Scientist: The target is the chemotaxis protein CheW from Bacillota: MLADEVQLVTFKVDNEEYGVDIMQVQEIIRVGNIVRVPGAPPFVEGIMDLRGKVLPVVDLRRRFHLESREHDATSRIVVINLADMTLGLIVDSITEVLRLPNSAIEPPPRIVAGIDARFLKGIGRVDKRLLILLDLDRIFSEEEIAGIGRMAEAAVQEA

The starting design is a 90-residue minibinder: NEERIILIKELIIQMSILFNKQDDINEELKKEFREIVKYYTSPPDFTKEDLFEFLDELREFMKKAETEGGFDGKPMLQVIDEMDDFIKSQ

A model of the two together, with the target as the first chain:
Amino acid sequence: MLADEVQLVTFKVDNEEYGVDIMQVQEIIRVGNIVRVPGAPPFVEGIMDLRGKVLPVVDLRRRFHLESREHDATSRIVVINLADMTLGLIVDSITEVLRLPNSAIEPPPRIVAGIDARFLKGIGRVDKRLLILLDLDRIFSEEEIAGIGRMAEAAVQEA
Amino acid sequence: NEERIILIKELIIQMSILFNKQDDINEELKKEFREIVKYYTSPPDFTKEDLFEFLDELREFMKKAETEGGFDGKPMLQVIDEMDDFIKSQ
């Protein structure tokens, strides 16, 4: 039973609730001063300083072609670990950590909230809430990850 | 008030992340943490003083967890100190 569940960090973007595997989350931080990087991929908001290290920051609204919105006091950055890098995801607000049995995860429709199912682990149902479960390993291609990495390295060299 | 609730949620999520990174967490300590969380997530009105009291209780909990459980509390103590400074700057 314990081996058949996932723990999720949940958050809101636009009118939908999303979840990511807590094991891929490094920390939650507040939105600070984001420095734009000319020539960065369109979904990259810029870079932030995280305790002396450069953190690339991605706007999930842009990544998923959702309507843009200015960040406010409830906005947060979910710092995630991917295979070779750390990056931040801007979200509208954070909600909670919850445990979800794998049996409660349903296959996603082909498109949900404008997002292609190939980027999702599934749809989770908790009480009256539906969670769109993101597959962080699939939402960025190897080329996109490499491009973000080169951008971050270039920013460090110019310091 | 919504901003204060988000700060509490942030701290709770940070602690949960830390618990998942250290596999051998004492169940009694987890129960104690849940009681602290329960107290601070139930009030209908949440003041700035309530935030400072929550931070103090988390700090004391982390020191206890280090002493009694061998739990590495340094990452969370840094988060707590940073939050304390942030709230004071408001």
């Amino acid at each position: 039973m314990l081996a058949d569940e996932v723990q999720l960090v949940t958050f809101k973007v636009d009118n939908e609730e999303y979840g990511v595997d807590i094991m891929q989350v490094q920390e939650i931080i507040r939105v600070g001063n984001i420095v734009r990087v000319p020539g960065a991929p369109p979904f990259v908001e810029g870079i932030m300083d995280l305790r002396g290290k450069v953190l690339p920051v991605v706007d999930l609204r842009r990544r998923f072609h959702l309507e843009s919105r200015e960040h406010d006091a409830t906005s947060r950055i979910v710092v995630i670990n991917l295979a070779d890098m750390t990056l931040g995801l801007i979200v509208d607000s954070i909600t909670e950590v919850l445990r979800l049995p794998n049996s409660a995860i349903e296959p996603p429709p082909r498109i949900v909230a404008g997002i292609d199912a190939r980027f999702l682990k599934g749809i989770g149902r908790v009480d009256k809430r539906l969670l769109i479960l993101l597959d962080l390993d699939r939402i960025f291609s190897e080329e996109e990850i490499a491009g973000i990495g080169r951008m971050a390295e270039a920013a460090v060299q110019e310091a | 008030n919504e901003e204060r609730i988000i700060l509490i949620k942030e701290l709770i999520i940070q602690m949960s992340i830390l618990f998942n990174k250290q596999d051998d967490i004492n169940e009694e300590l987890k129960k104690e943490f849940r009681e602290i969380v329960k107290y601070y997530t139930s009030p209908p009105d949440f003041t700035k003083e309530d935030l400072f009291e929550f931070l103090d209780e988390l700090r004391e909990f982390m020191k206890k967890a280090e002493t009694e459980g061998g739990f590495d509390g340094k990452p969370m103590l840094q988060v707590i100190d940073e939050m304390d400074d942030f709230i004071k700057s408001q």

Where do they meet?

Colleague: Binder helix 1 lies across target strands that include I28, I94 and V97, with target R30 and R76 providing positive charge beside that nonpolar patch. All structures here are modelled, and all effects on binding are predicted from them rather than measured.

Scientist: What happens in the first round, with Q14I, Q78K and F86E?

Colleague: Binder Q14 rests against target E27 and I28 and hydrogen-bonds to the I28 backbone. In helix 4, Q78 grazes target R51 and F86 leans on target R30. The combination is computed to be strongly unfavorable, with no reliable placement of the binder. Isoleucine's side chain cannot make that hydrogen bond, which may contribute. The starting design remains the current lead.

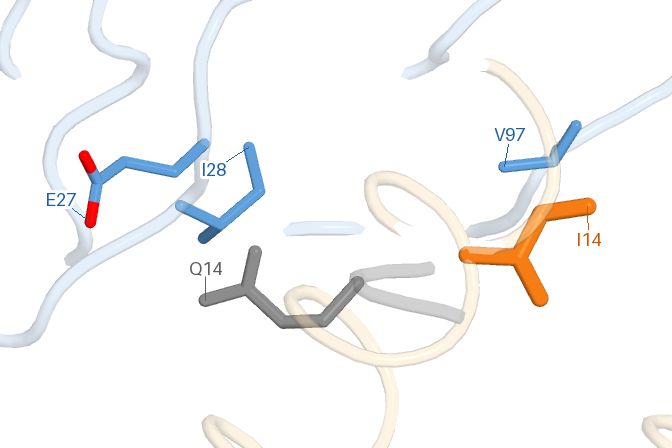
Q14I is shown near target E27, I28 and V97, with the old side chain gray, the new one orange and target residues blue. Only one of the repeated predictions is pictured each time, with dashes for its possible hydrogen bonds; the discussion ignores those that don't recur across predictions.

Scientist: What about L7S, I13F and S16I?

Colleague: Binder L7 brushes target R30 and R76, I13 nestles among target V9, I28, I94, E96 and V97, and S16 meets target V97. This round is computed to be strongly unfavorable, and no dependable complex emerges. Phenylalanine may crowd the pocket, though the edits cannot be separated.

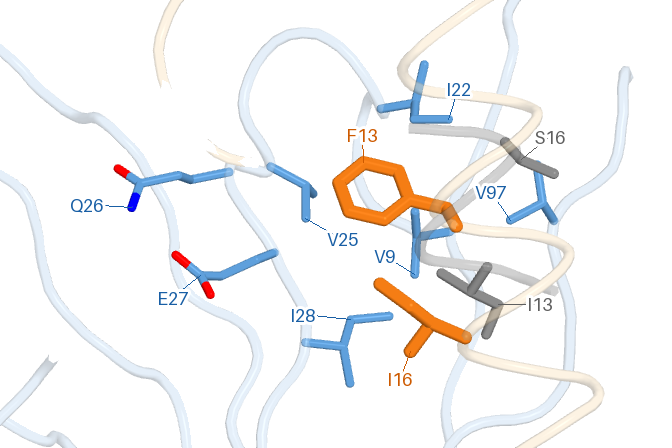
I13F and S16I appear with target residues including V9, I28 and V97.

Scientist: And E10V, I17L and N20L?

Colleague: Binder E10 forms salt bridges with target R30 and R76. I17 covers target I22, V25 and E27, while N20 touches target I22 and hydrogen-bonds to target Q7. Together the edits are computed to be highly unfavorable, leaving the binder's position uncertain. Losing the acid that faces the arginines is a plausible cause.

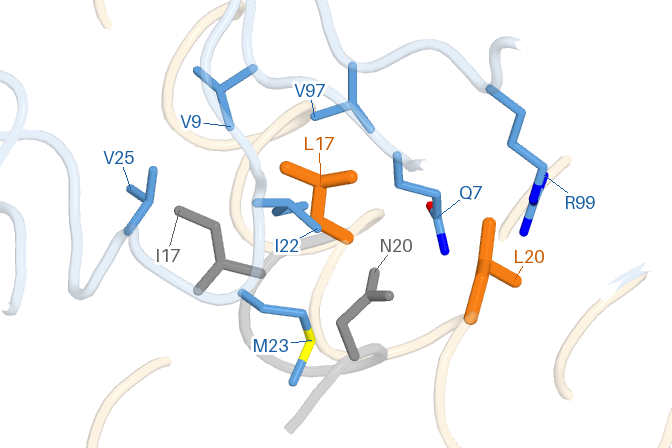
I17L and N20L are laid onto the earlier design's pose near target Q7, I22 and V25.

Scientist: How do Q14N, K31R and V79L fare?

Colleague: Q14 has that backbone bond to target I28, while K31 in helix 2 and V79 in helix 4 make no lasting contact. The set is computed to be favorable and becomes the current lead. N14 keeps the bond but no longer touches target E27, and binder E10 gains packing against target R30. R31 and L79 stay off the target. The shorter amide may fit the strand better, but no single edit can take the credit.

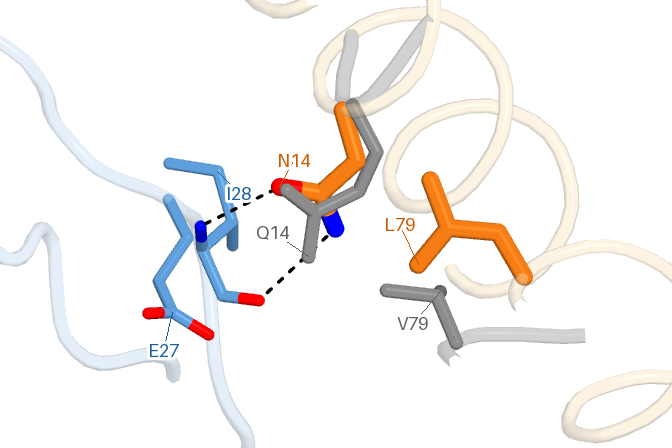
Q14N and V79L are shown with target E27 and I28.

Scientist: What does N20L do alone?

Colleague: It replaces the amide that bonds to target Q7 and touches target I22. The edit is computed to be favorable and is carried forward. L20 only skims target Q7 and V97. However, binder K21 now reaches target I22, and binder R34 bonds to target Q7 and lies against target R99, while binder F86 leaves target R30. The benefit may come from how these neighbors settle, and it suggests N20L was not the main problem in the third round.

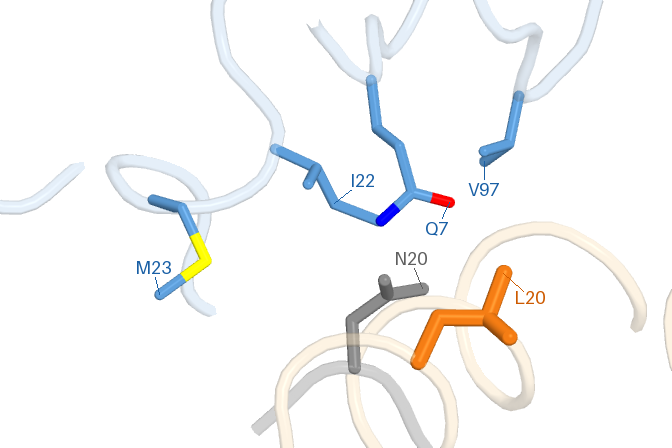
N20L is shown beside target Q7, I22, M23 and V97.

Scientist: What follows from I6E, K9S and R34N?

Colleague: Binder I6 contacts target T74 and R76, K9 contacts target I94 and T95, and R34 engages target Q7 and R99. The result is computed to be unfavorable. E6 and S9 gain backbone hydrogen bonds to target I94 and T95 respectively, but N34 loses target Q7 and scarcely reaches R99, and binder T41 loses target E96. New hydrogen bonds must displace water, so they may not repay those losses.

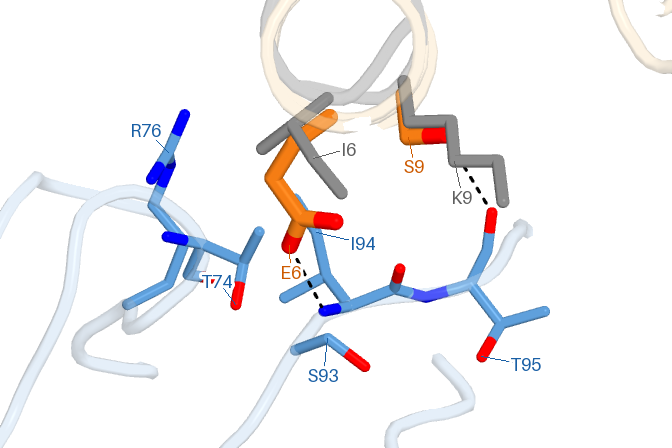
I6E and K9S appear with target T74, R76, S93, I94 and T95.

Scientist: How about R4E, I17L and K30R?

Colleague: Of these binder residues, only I17 steadily touches the target, at I22, V25, Q26 and E27. The round is computed to be roughly neutral, so the edits are not kept. L17 retains all but target Q26, and the other two positions remain out of contact. A similarly sized nonpolar side chain seems tolerable at 17.

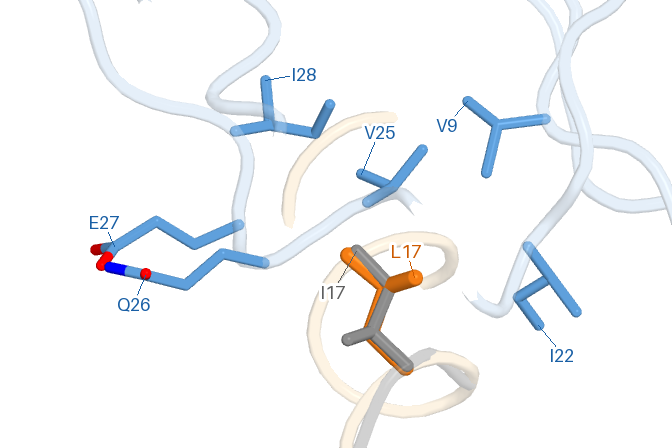
I17L is shown among target residues including I22, V25, Q26 and E27.

Scientist: And E2M, I13E and L20I?

Colleague: Binder E2 rests on target T74, I13 fills the pocket around target V9, I28 and I94, and L20 skims target Q7 and V97. These edits are computed to be strongly unfavorable, with no trustworthy bound arrangement. Burying a negative charge in a largely nonpolar pocket, next to target E96, is the likeliest cause, though it is not isolated.

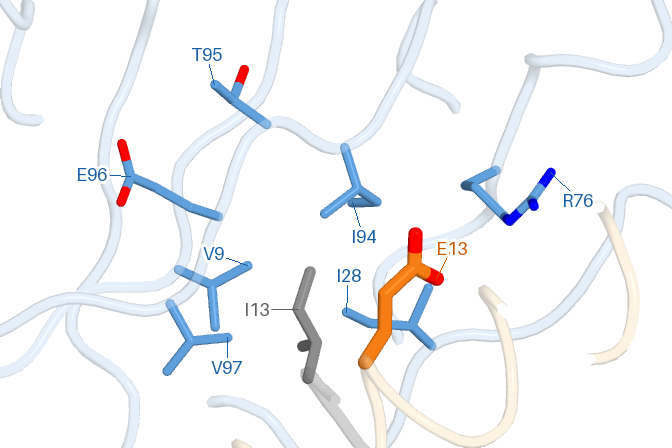
I13E appears with target residues including V9, I28, I94 and E96.

Scientist: What comes of E2R, F61H and Q78K?

Colleague: E2 touches target T74, while F61 in helix 3 and Q78 have no persistent target partner in the current lead. The trio is computed to be favorable, and all three are kept. R2 adds a hydrogen bond to target T74, and H61 and K78 stay clear, while contacts from binder K9 to target I94, I17 to target Q26 and T41 to target E96 drop away. The new bond may help, but so might changes within the binder.

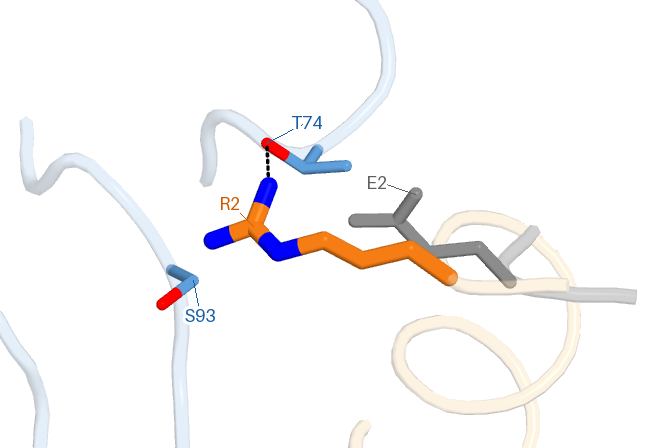
E2R is shown near target T74 and S93.

Scientist: What about K30R by itself?

Colleague: Binder K30, in helix 2, has no steady partner on the target. The swap is computed to be strongly unfavorable. The arginine finds no partner either. Elsewhere, binder K21 loses target I22 and binder R34 loses its bond to target Q7, while helix 1 gains contacts with target I94 and Q26. An indirect shift is possible, but the contacts do not explain the size of the penalty, particularly as K30R was part of a neutral round earlier.

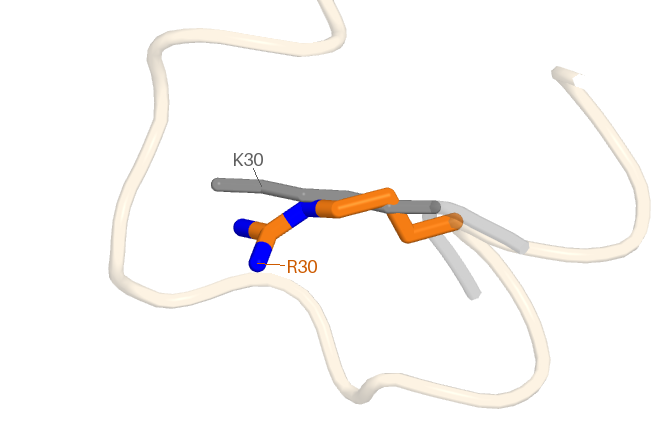
K30R is shown with no target residue close enough to draw.

Scientist: And E10V alone?

Colleague: Binder E10 lies against target I28 and pairs with target R30 and R76. Valine there is computed to be highly unfavorable, and the binder has no reliable position. This short, uncharged side chain cannot form salt bridges, which likely anchor the helix. The edit could be enough to explain the third round.

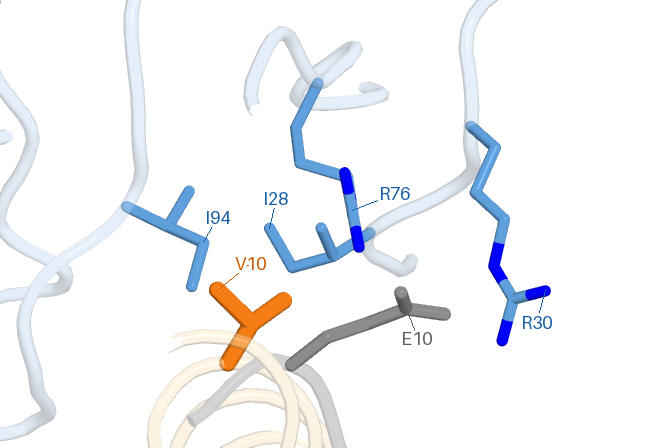
E10V is laid onto the earlier design's pose beside target I28, R30, R76 and I94.

Scientist: What do E28K, K30R and R34I do?

Colleague: Binder E28 and K30 lack stable contacts, whereas R34 bonds to target Q7 and lies along target R99. This combination is computed to be unfavorable. I34 touches both but cannot hydrogen-bond through its side chain. Binder K28 stays clear, binder R30 grazes target L2 and Q7, and binder R31 nears the like charge of target R99. Binder K21 trades target I22 for a backbone bond to target M23. The lost Q7 bond may matter, though K30R clouds the reading.

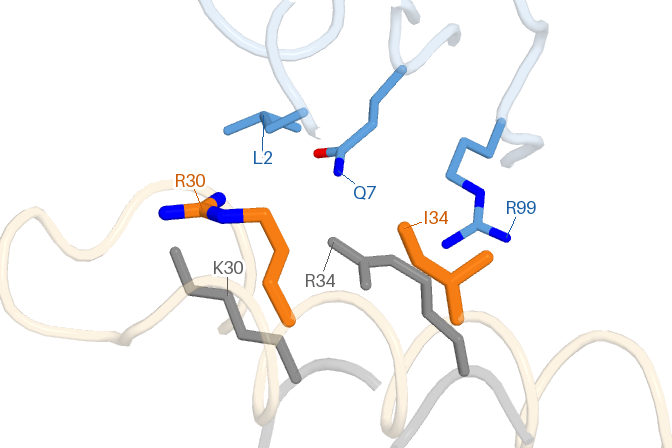
R34I and K30R appear with target L2, Q7 and R99.

Scientist: What happens with R34D?

Colleague: Binder R34 makes its bond to target Q7 while sitting close to the positive charge of target R99. Reversing its charge is computed to be strongly unfavorable. D34 holds no steady contact, and helix 1 loses packing against target R76, E27 and I22, despite gains at I94 and Q26. Aspartate is probably too short, so reach seems to matter more here than matching charges.

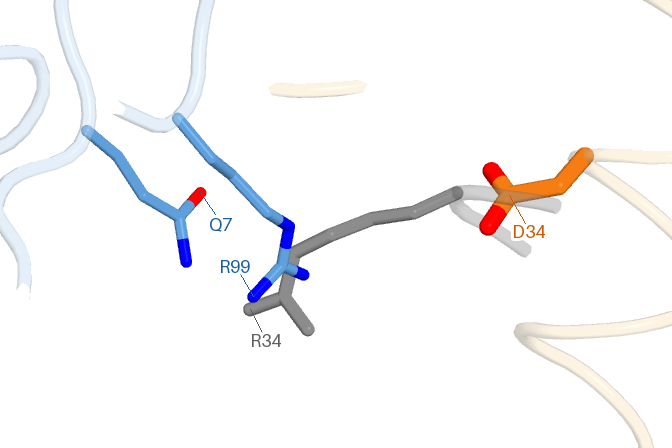
R34D is shown with target Q7 and R99.

Scientist: How does E27R on the binder fare?

Colleague: That helix 2 glutamate touches target M1. The edit is computed to be about neutral and is not adopted. The arginine loses the contact, while binder L20 settles against target I22 and binder K21 bonds to the backbone of target M23. The M1 contact appears dispensable, or these gains offset it.

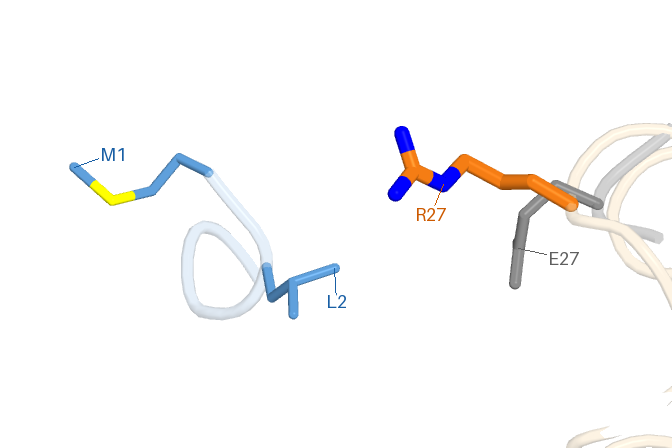
Binder E27R appears near target M1 and L2.

Scientist: What about K9M, E10F and I17H?

Colleague: Binder K9 touches target T95, E10 pairs with target R30 and R76, and I17 covers target I22, V25 and E27. The changes are computed to be strongly unfavorable, yielding no credible complex. Losing the salt bridges probably contributes, as with E10V, and the more polar histidine may suit its patch poorly.

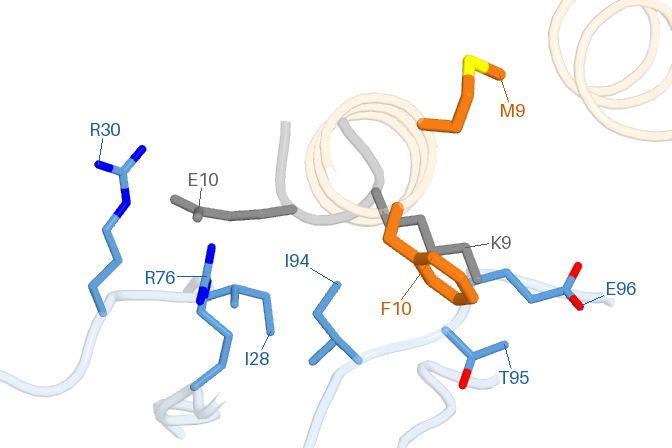
E10F and K9M are laid onto the earlier design's pose near target residues including R30, R76 and T95.

Scientist: And L20A?

Colleague: Binder L20 lightly touches target Q7, I22 and V97. Trimming it is computed to be unfavorable. A20 sits against target I22, but at the helix's other end, binder E3 loses target A73 and binder I6 loses target R76 and I94. Leucine's bulk may help set how the whole helix lies.

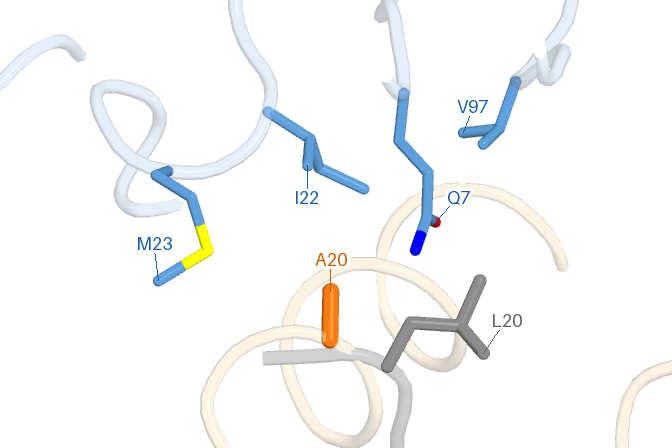
L20A is shown beside target Q7, I22, M23 and V97.

Scientist: What results from K21R, L29E and R34V?

Colleague: Binder K21 contacts target I22 and M23 and bonds to the backbone of target V25. L29 has no regular target contact, and R34 engages target Q7 and R99. The round is computed to be strongly unfavorable. R21 preserves the lysine's contacts, E29 stays off the target, and V34 keeps only target R99. The missing Q7 bond, or a charge at 29 disturbing the binder's fold, could be responsible.

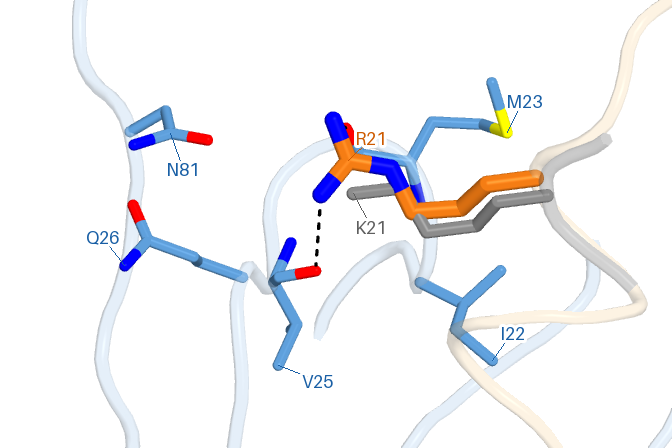
K21R appears with target residues including I22, M23 and V25.

Scientist: Which design is best overall?

Colleague: The current lead, carrying E2R, Q14N, N20L, K31R, F61H, Q78K and V79L, is computed to be far more favorable than the start and has a confidently modelled interface. Its sequence is: NRERIILIKELIINMSILFLKQDDINEELKREFREIVKYYTSPPDFTKEDLFEFLDELREHMKKAETEGGFDGKPMLKLIDEMDDFIKSQ

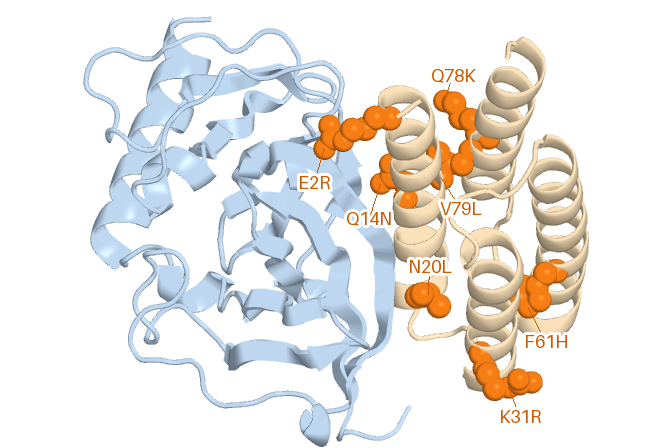
The final complex shows the target in pale blue and the binder in pale orange, with side chains that differ from the start as orange spheres.

Scientist: So what does this target want from a binder?

Colleague: The predictions favor a helix with glutamate at 10 facing target R30 and R76, and aliphatic side chains at 13 and 17 covering the nonpolar patch. They also favor leucine at 20 over asparagine or alanine, and a long hydrogen-bond donor, arginine, at 34 to reach target Q7. An amide at 14 for the target I28 backbone and arginine at 2 for target T74 look useful, although their support, like that for 13 and 17, comes from grouped edits.

The predictions argue against removing the acid at 10 or shortening 34, and probably against aromatic bulk or charge at 13. They also favor keeping lysine at binder position 30, where even a conservative edit without direct target contact can carry a large predicted cost.